# Editing a minibinder against an Enterococcaceae barstar domain

The target is a barstar (barnase inhibitor) domain-containing protein from Enterococcaceae.

Target sequence: MKNQLFRIAKSEKEVIKNDMYNRGYFVVEIDSVILKNYKILMKTMAGKFKFPHVVTNFNSLNDYMTDLDWLDNKVGYTIFINKFHEISCVSYDESIRIAESSFCGMMRWLYYWEEEITKVTGYWDEESRTFSGGLSPKRFNIYLVD

Starting binder: SPSKVSTLDTKDVKKLEEAYILALKISAGDKSDEVYNKLKEVIDSIDEEEAKDFLSVVFPDIDF

This is the structural model for those sequences.
């Protein structure tokens, strides 16, 4: 299983998005402009991913995005980021929050769900020298739409 | 059909995340040779050449 970051043309989006729906993916679509506003990002992600509680900070956003159990989806997750060509650099003060909570956060969730979830949710038994209890990886793909 | 412009796996996504953070420092005014040299090193280590296109879109004022 490989989680991937794609970049696609706008004309390809509807076909790919419908294919993901038909395969059973949980599909979220956001506009790149929300990545520049910390509060709008929190509200948008909470709504799109149907969070059980209001989210006002990165730790809560990250906890929910690395859990997703309430969605009860066994196939995986796909995020489409529209108008990617309109995203530009932000001020450095905003970049710390963005690096933790928005675009860099999404990149981290992508490799978390492939590489880290099993290690983080499991434990090493020193007596038996075995690893157990870890959750399985899930598909988590991101499409950057021009 | 395969109409994707670029595709990065997790190995390259981790490098892209590192490059993105370095580019944010440059955009904030950190013009040190250390930051520029590290950014170039990270970008050159990405297997997919199209990662520079991603960064150029987000940081149009930086020469990658």
């Amino acid at each position: 299983m490989k989680n991937q970051l794609f970049r696609i043309a706008k004309s390809e989006k509807e076909v790919i998005k419908n294919d993901m729906y038909n395969r059973g993916y949980f599909v979220v679509e956001i506009d790149s402009v929300i990545l520049k506003n910390y509060k709008i990002l929190m509200k948008t992600m909470a709504g799109k991913f149907k969070f059980p509680h209001v989210v006002t900070n990165f730790n809560s956003l990250n906890d929910y995005m690395t859990d997703l159990d309430w969605l009860d989806n066994k196939v995986g997750y796909t995020i489409f980021i529209n108008k990617f060509h309109e995203i530009s650099c932000v001020s450095y003060d905003e970049s710390i929050r963005i690096a933790e909570s928005s675009f860099c956060g999404m990149m981290r969730w992508l490799y978390y769900w492939e590489e880290e979830i099993t290690k983080v949710t499991g434990y090493w038994d020193e007596e038996s020298r075995t690893f157990s209890g870890g959750l399985s990886p899930k598909r988590f793909n991101i499409y950057l739409v021009d | 059909s395969p109409s994707k412009v670029s595709t990065l796996d997790t190995k390259d996504v981790k490098k892209l995340e590192e490059a993105y953070i370095l580019a944010l420092k440059i955009s904030a005014g950190d013009k040190s040779d250390e930051v520029y040299n590290k950014l170039k090193e990270v970008i050159d280590s990405i297997d997919e050449e199209e990662a520079k296109d991603f960064l150029s879109v987000v940081f149009p004022d930086i020469d990658f």

All structures and binding outcomes here are computed predictions rather than measurements.

## 1. Thr7→Ala and Thr10→Val

The binder's strand residue Thr7 rests against the target's Gln4 and Phe6. Thr10, in its first helix, touches target Tyr111 and hydrogen-bonds to Glu114 and Glu115. Would Thr7→Ala with Thr10→Val hurt the binder's grip?

No, predicted binding improves, and this mutant becomes the current lead. Ala7 keeps the Phe6 contact, and Val10 meets Thr10's partners without the hydrogen bonds. Binder Asp9 gains contacts with target Lys2 and Gln4. This mutant alone cannot show which edit helps.

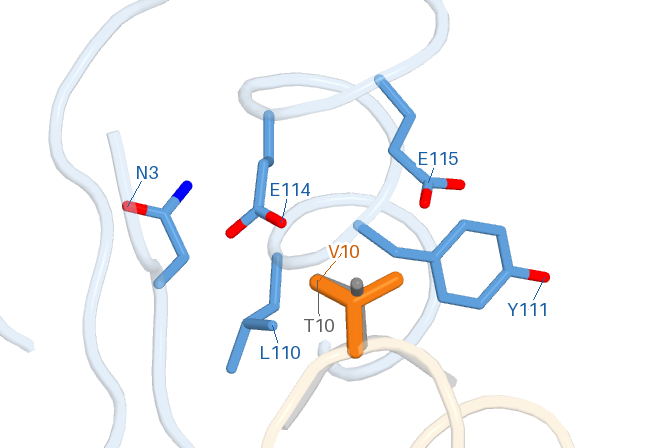
Thr10→Val beside target Tyr111, Glu114 and Glu115, with the old side chain gray, the new one orange and target residues blue. Throughout, dashed lines are the polar contacts of just the one model drawn; the text counts only contacts that most of the models share.

## 2. Pro2→Ile

The binder's loop residue Pro2 has no lasting contact with the target. How does Pro2→Ile look for binding?

Unremarkable, with predicted binding unchanged. Isoleucine finds no stable partner either, so the position probably contributes little.

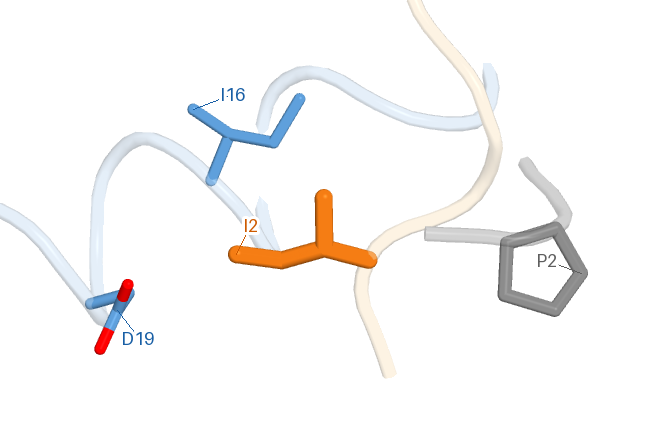
Pro2→Ile near target Ile16 and Asp19, with the old binder overlaid on the new pose.

## 3. Asp9→Glu

The binder's loop residue Asp9 forms a salt bridge with target Lys2 and a hydrogen bond with Gln4. Does the Asp9→Glu mutant hold on as well as the current lead?

Yes, about as well in the model. Glu9 loses the Gln4 bond but keeps the salt bridge, suggesting that either acid suits this spot.

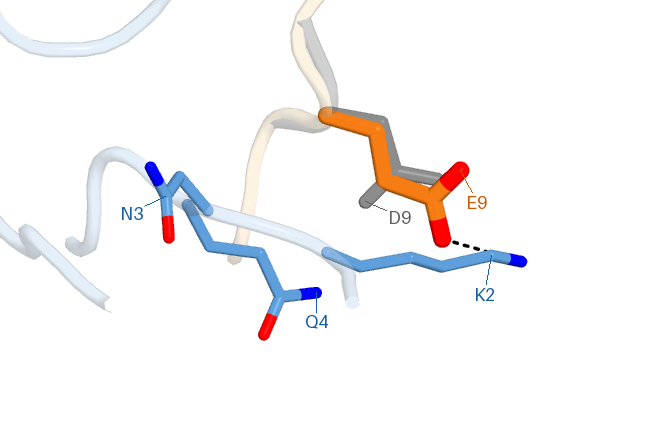
Asp9→Glu with target Lys2, Asn3 and Gln4.

## 4. Glu17→Trp

In the binder's first helix, Glu17 lies against target Cys104 and Met107, forms a salt bridge with Arg108 and hydrogen-bonds to Tyr111. Does Glu17→Trp leave binding unchanged?

No, predicted binding goes down. Trp17 still touches Cys104, Met107 and Arg108, but the salt bridge and the Tyr111 contact disappear. A large neutral ring apparently cannot replace the carboxylate's polar interactions.

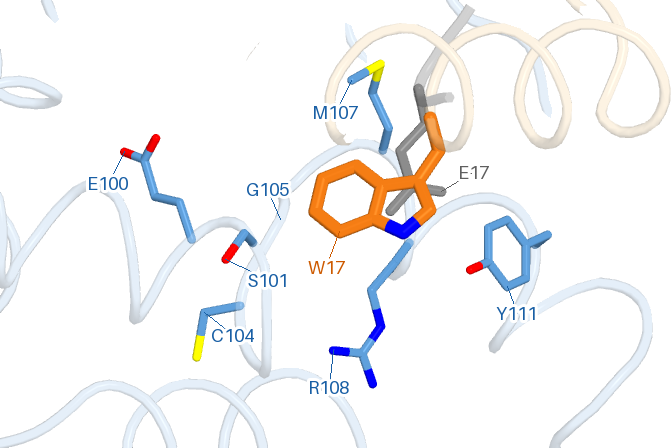
Glu17→Trp among target Cys104, Met107, Arg108 and Tyr111.

## 5. Val10→Thr

The binder's Val10 sits against target Tyr111, Glu114 and Glu115. Would going back with Val10→Thr weaken its hold?

No, binding is expected to hold steady. Threonine restores the hydrogen bonds to both glutamates for no net gain, perhaps because they merely replace bonds to water. Since this mutant retains Ala7, Thr7→Ala is the likelier source of the first improvement.

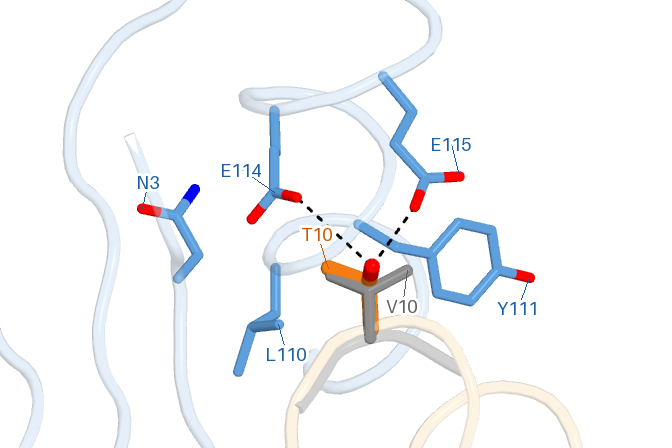
Val10→Thr with target Tyr111, Glu114 and Glu115.

## 6. Val10→Ala

The current lead still has Val10 facing the target's Tyr111, Glu114 and Glu115. What does Val10→Ala do for binding?

Little, according to the prediction. Ala10 reaches the same residues and adds a backbone hydrogen bond with target Asn3. Valine's branches seem dispensable.

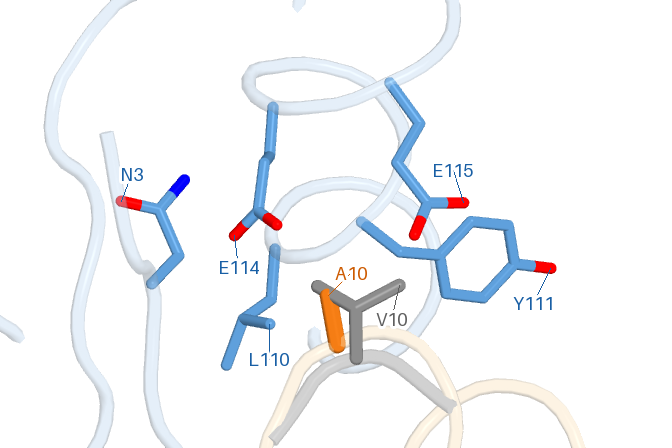
Val10→Ala with target Asn3, Tyr111, Glu114 and Glu115.

## 7. Val13→Leu and Asp53→Ser

Val13, in the binder's first helix, nestles against target Leu5, Met107 and Leu110. Asp53, in its third helix, only grazes target Arg7. With Val13→Leu and Asp53→Ser, does the binder hold on as well as before?

No, its predicted hold is far weaker. Leu13 keeps valine's partners and Ser53 hydrogen-bonds to Arg7, while binder Glu17 loses its packing against target Tyr111. Leucine may crowd the hydrophobic patch, or removing a negative charge near Arg7 may be costly. Neither edit is tested alone.

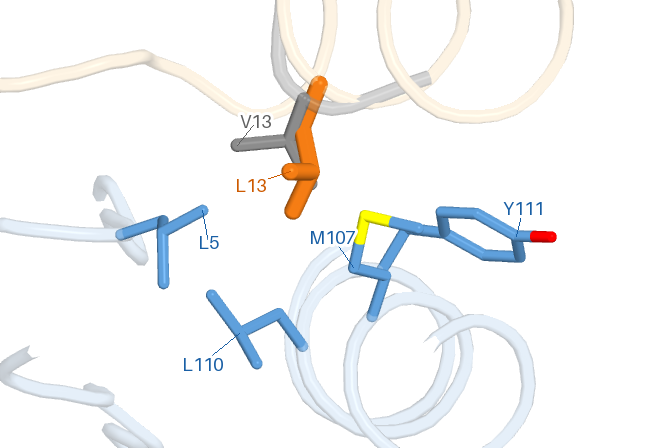
Val13→Leu against target Leu5, Met107 and Leu110.

## 8. Val10→Thr and Val42→Thr

The binder's Val10 touches target Tyr111, Glu114 and Glu115, whereas Val42, in its second helix, has no regular target partner. Do Val10→Thr and Val42→Thr together leave binding unchanged?

Yes, computed binding stays about level. Thr10 again hydrogen-bonds to the glutamates, and Thr42 stays off the interface, which probably explains its lack of effect.

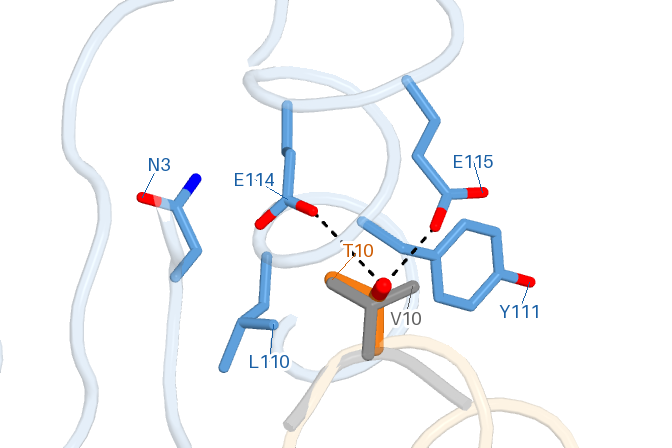
Val10→Thr beside target Leu110, Tyr111, Glu114 and Glu115.

## 9. Val57→Pro

Val57, in the binder's third helix, leans on target Phe84 and His85. Would Val57→Pro hurt the grip?

No, it is predicted to improve it, and this mutant becomes the current lead. Pro57 keeps both contacts and adds a backbone hydrogen bond with target Ser88. Nearby, binder Asp53 gains a backbone-mediated hydrogen bond to target Arg7, and binder Phe54 reaches Phe6. Proline restricts the backbone and may settle the helix end into a better-fitting shape.

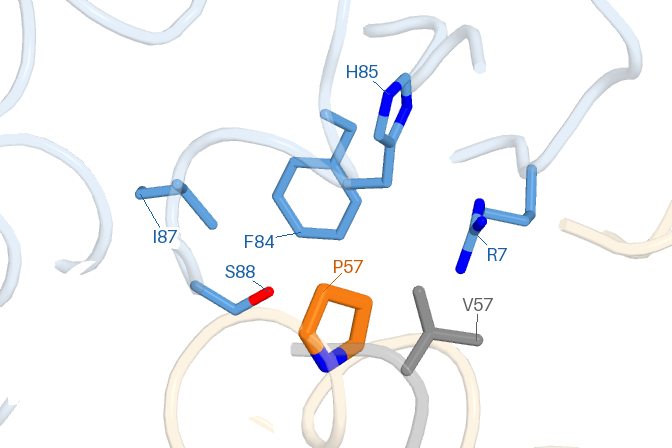
Val57→Pro with target Phe84, His85 and Ser88.

## 10. Leu8→Ile

The binder's strand residue Leu8 meets target Leu5 through both backbone hydrogen bonding and packing. How does Leu8→Ile look for binding?

Poor: modelled binding deteriorates. Ile8 keeps both interactions, but binder Ser6 loses its backbone bond with target Arg7, and binder Leu16 and Tyr20 lose touch with Met107. Branching closer to the backbone may shift how the strand and helix sit.

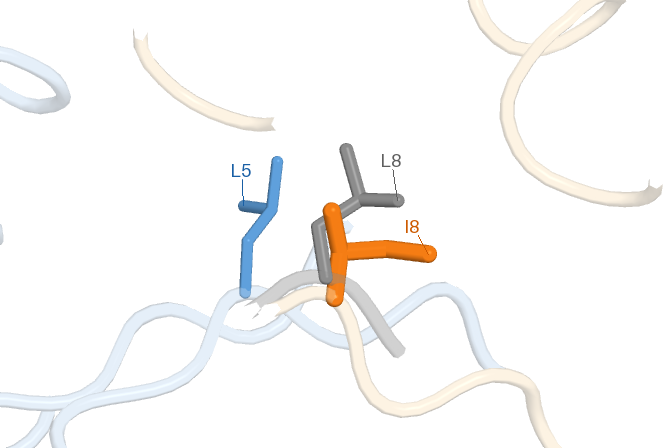
Leu8→Ile beside target Leu5.

## 11. Ala28→Gly

Ala28, in the binder's first helix, just brushes target Tyr92. Does the Ala28→Gly mutant hold on as well as the current lead?

Yes, the prediction is about the same. Gly28 has no consistent contact, so the missing methyl group probably adds little.

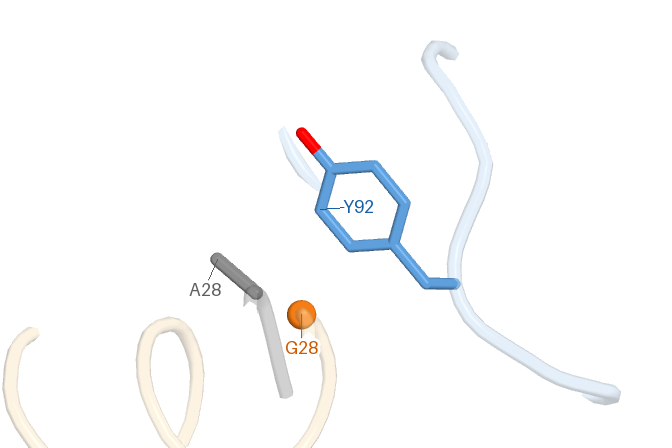
Ala28→Gly near target Tyr92.

## 12. Val5→Trp

The binder's loop residue Val5 lies on target Phe6 and Ile8. Does Val5→Trp leave binding unchanged?

Yes, essentially unchanged in the model. Trp5 touches the same residues, suggesting that there is room for a large ring but nothing more for it to grip.

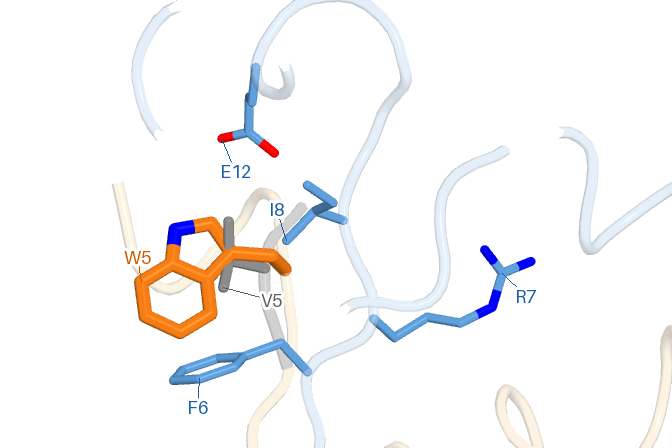
Val5→Trp with target Phe6 and Ile8.

## 13. Leu8→Phe

The binder's Leu8 is still paired with target Leu5 through backbone and side chain. Would Leu8→Phe loosen the binder's hold?

Yes, predicted binding weakens. Phe8 stays on Leu5, and binder Phe54 gains contacts with target Phe84 and Phe103. However, binder Val13 loses target Leu110, and Leu16 and Tyr20 again lose Met107. Both replacements disturb the first helix's contacts, so leucine's particular shape probably helps seat it.

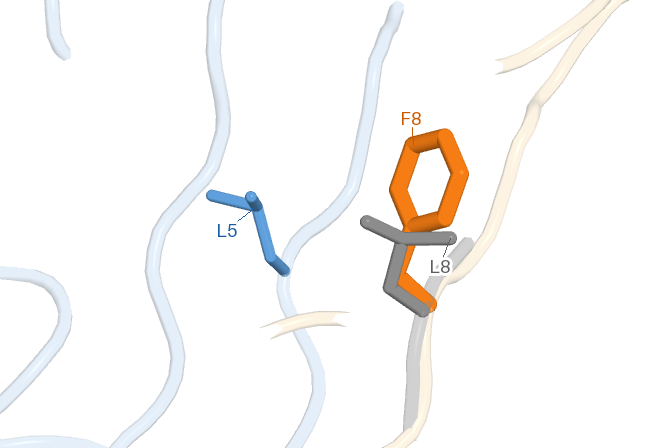
Leu8→Phe beside target Leu5.

## 14. Ala28→Gly and Val58→Ile

The binder's Ala28 skims target Tyr92, and Val58, in its third helix, rests on target Phe84 and Ile87. How do Ala28→Gly and Val58→Ile look together?

Unremarkable, with computed binding about the same. Gly28 only grazes target Ser91 and Tyr92, and Ile58 keeps valine's partners. As Ala28→Gly is neutral alone, the extra carbon at 58 seems simply tolerated.

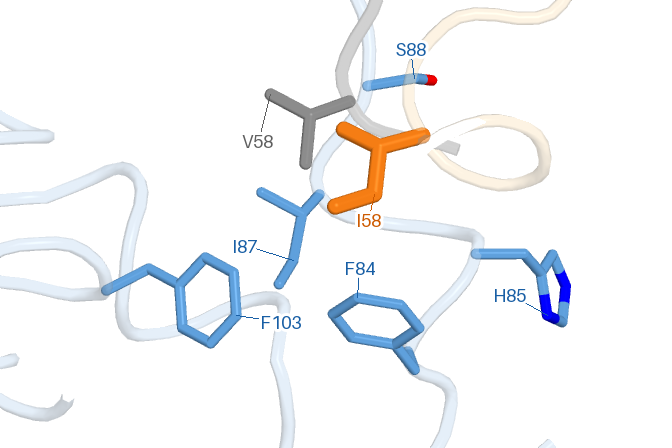
Val58→Ile with target Phe84, Ile87 and Phe103.

## 15. Val10→Met

The binder's Val10 remains against target Tyr111, Glu114 and Glu115. Does the Val10→Met mutant hold on as well as before?

No, it is predicted to hold less well. Met10 reaches target Asn3 and Leu110 but leaves Glu115, while binder Val13 loses Leu110. Since alanine, threonine and valine all fit, methionine is probably too long and intrudes on Val13's space.

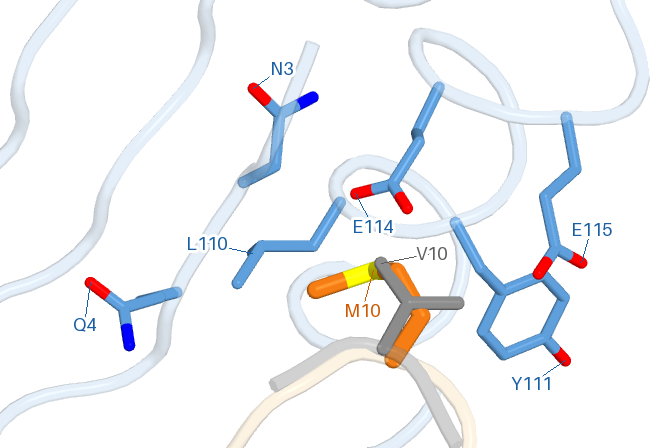
Val10→Met among target Asn3, Leu110, Tyr111 and Glu114.

## 16. Leu24→Ala

Leu24, in the binder's first helix, presses against target Ile96 and Glu100. Does Leu24→Ala leave binding unchanged?

No, predicted binding goes up, and this mutant becomes the current lead. Ala24 gives up Ile96 but keeps Glu100, which binder Phe59 now touches too. Removing hydrophobic bulk beside this charged residue may let the surfaces settle together more comfortably.

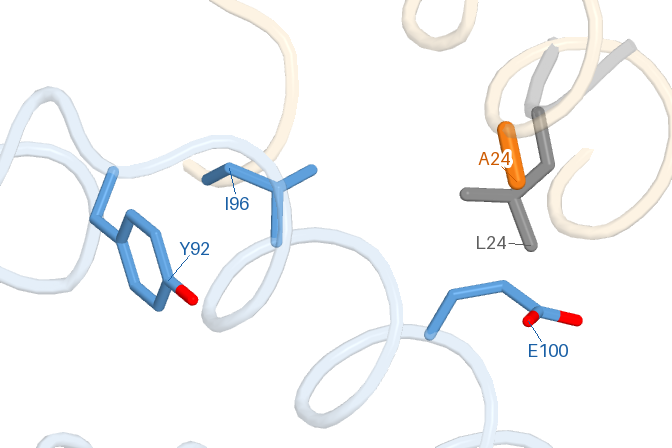
Leu24→Ala with target Ile96 and Glu100.

## The resulting design

The best design carries Thr7→Ala, Thr10→Val, Leu24→Ala and Val57→Pro. Its interface is confidently modelled, and its predicted binding is far better than the starting binder's.

Final binder: SPSKVSALDVKDVKKLEEAYILAAKISAGDKSDEVYNKLKEVIDSIDEEEAKDFLSPVFPDIDF

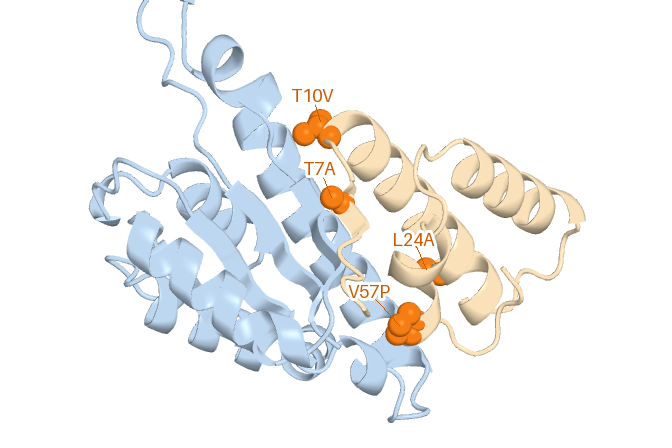
The final complex, with the target pale blue, the binder pale orange and side chains that differ from the start as orange spheres.

## What this target wants from a binder

The predictions favor a short binder strand whose Ser6 and Leu8 pair backbones with target Arg7 and Leu5. Position 8 prefers leucine to isoleucine or phenylalanine, alanine suits 7, and either acid at 9 can meet target Lys2.

The binder's first helix covers the target's helical face, with Val13, Leu16 and Tyr20 gathered around Met107. Binder Lys14 pairs with target Glu115, and binder Glu17 with Arg108 and Tyr111. Small side chains are favored at 10, and alanine over leucine at 24. In the third helix, proline at 57 and valine or isoleucine at 58 suit the patch around target Phe84.

The predictions argue against methionine at 10, tryptophan in place of Glu17, and above all Val13→Leu combined with Asp53→Ser. The edits tried at binder positions 2, 5, 28 and 42 make little difference, and none of the enlarged side chains brings a predicted gain.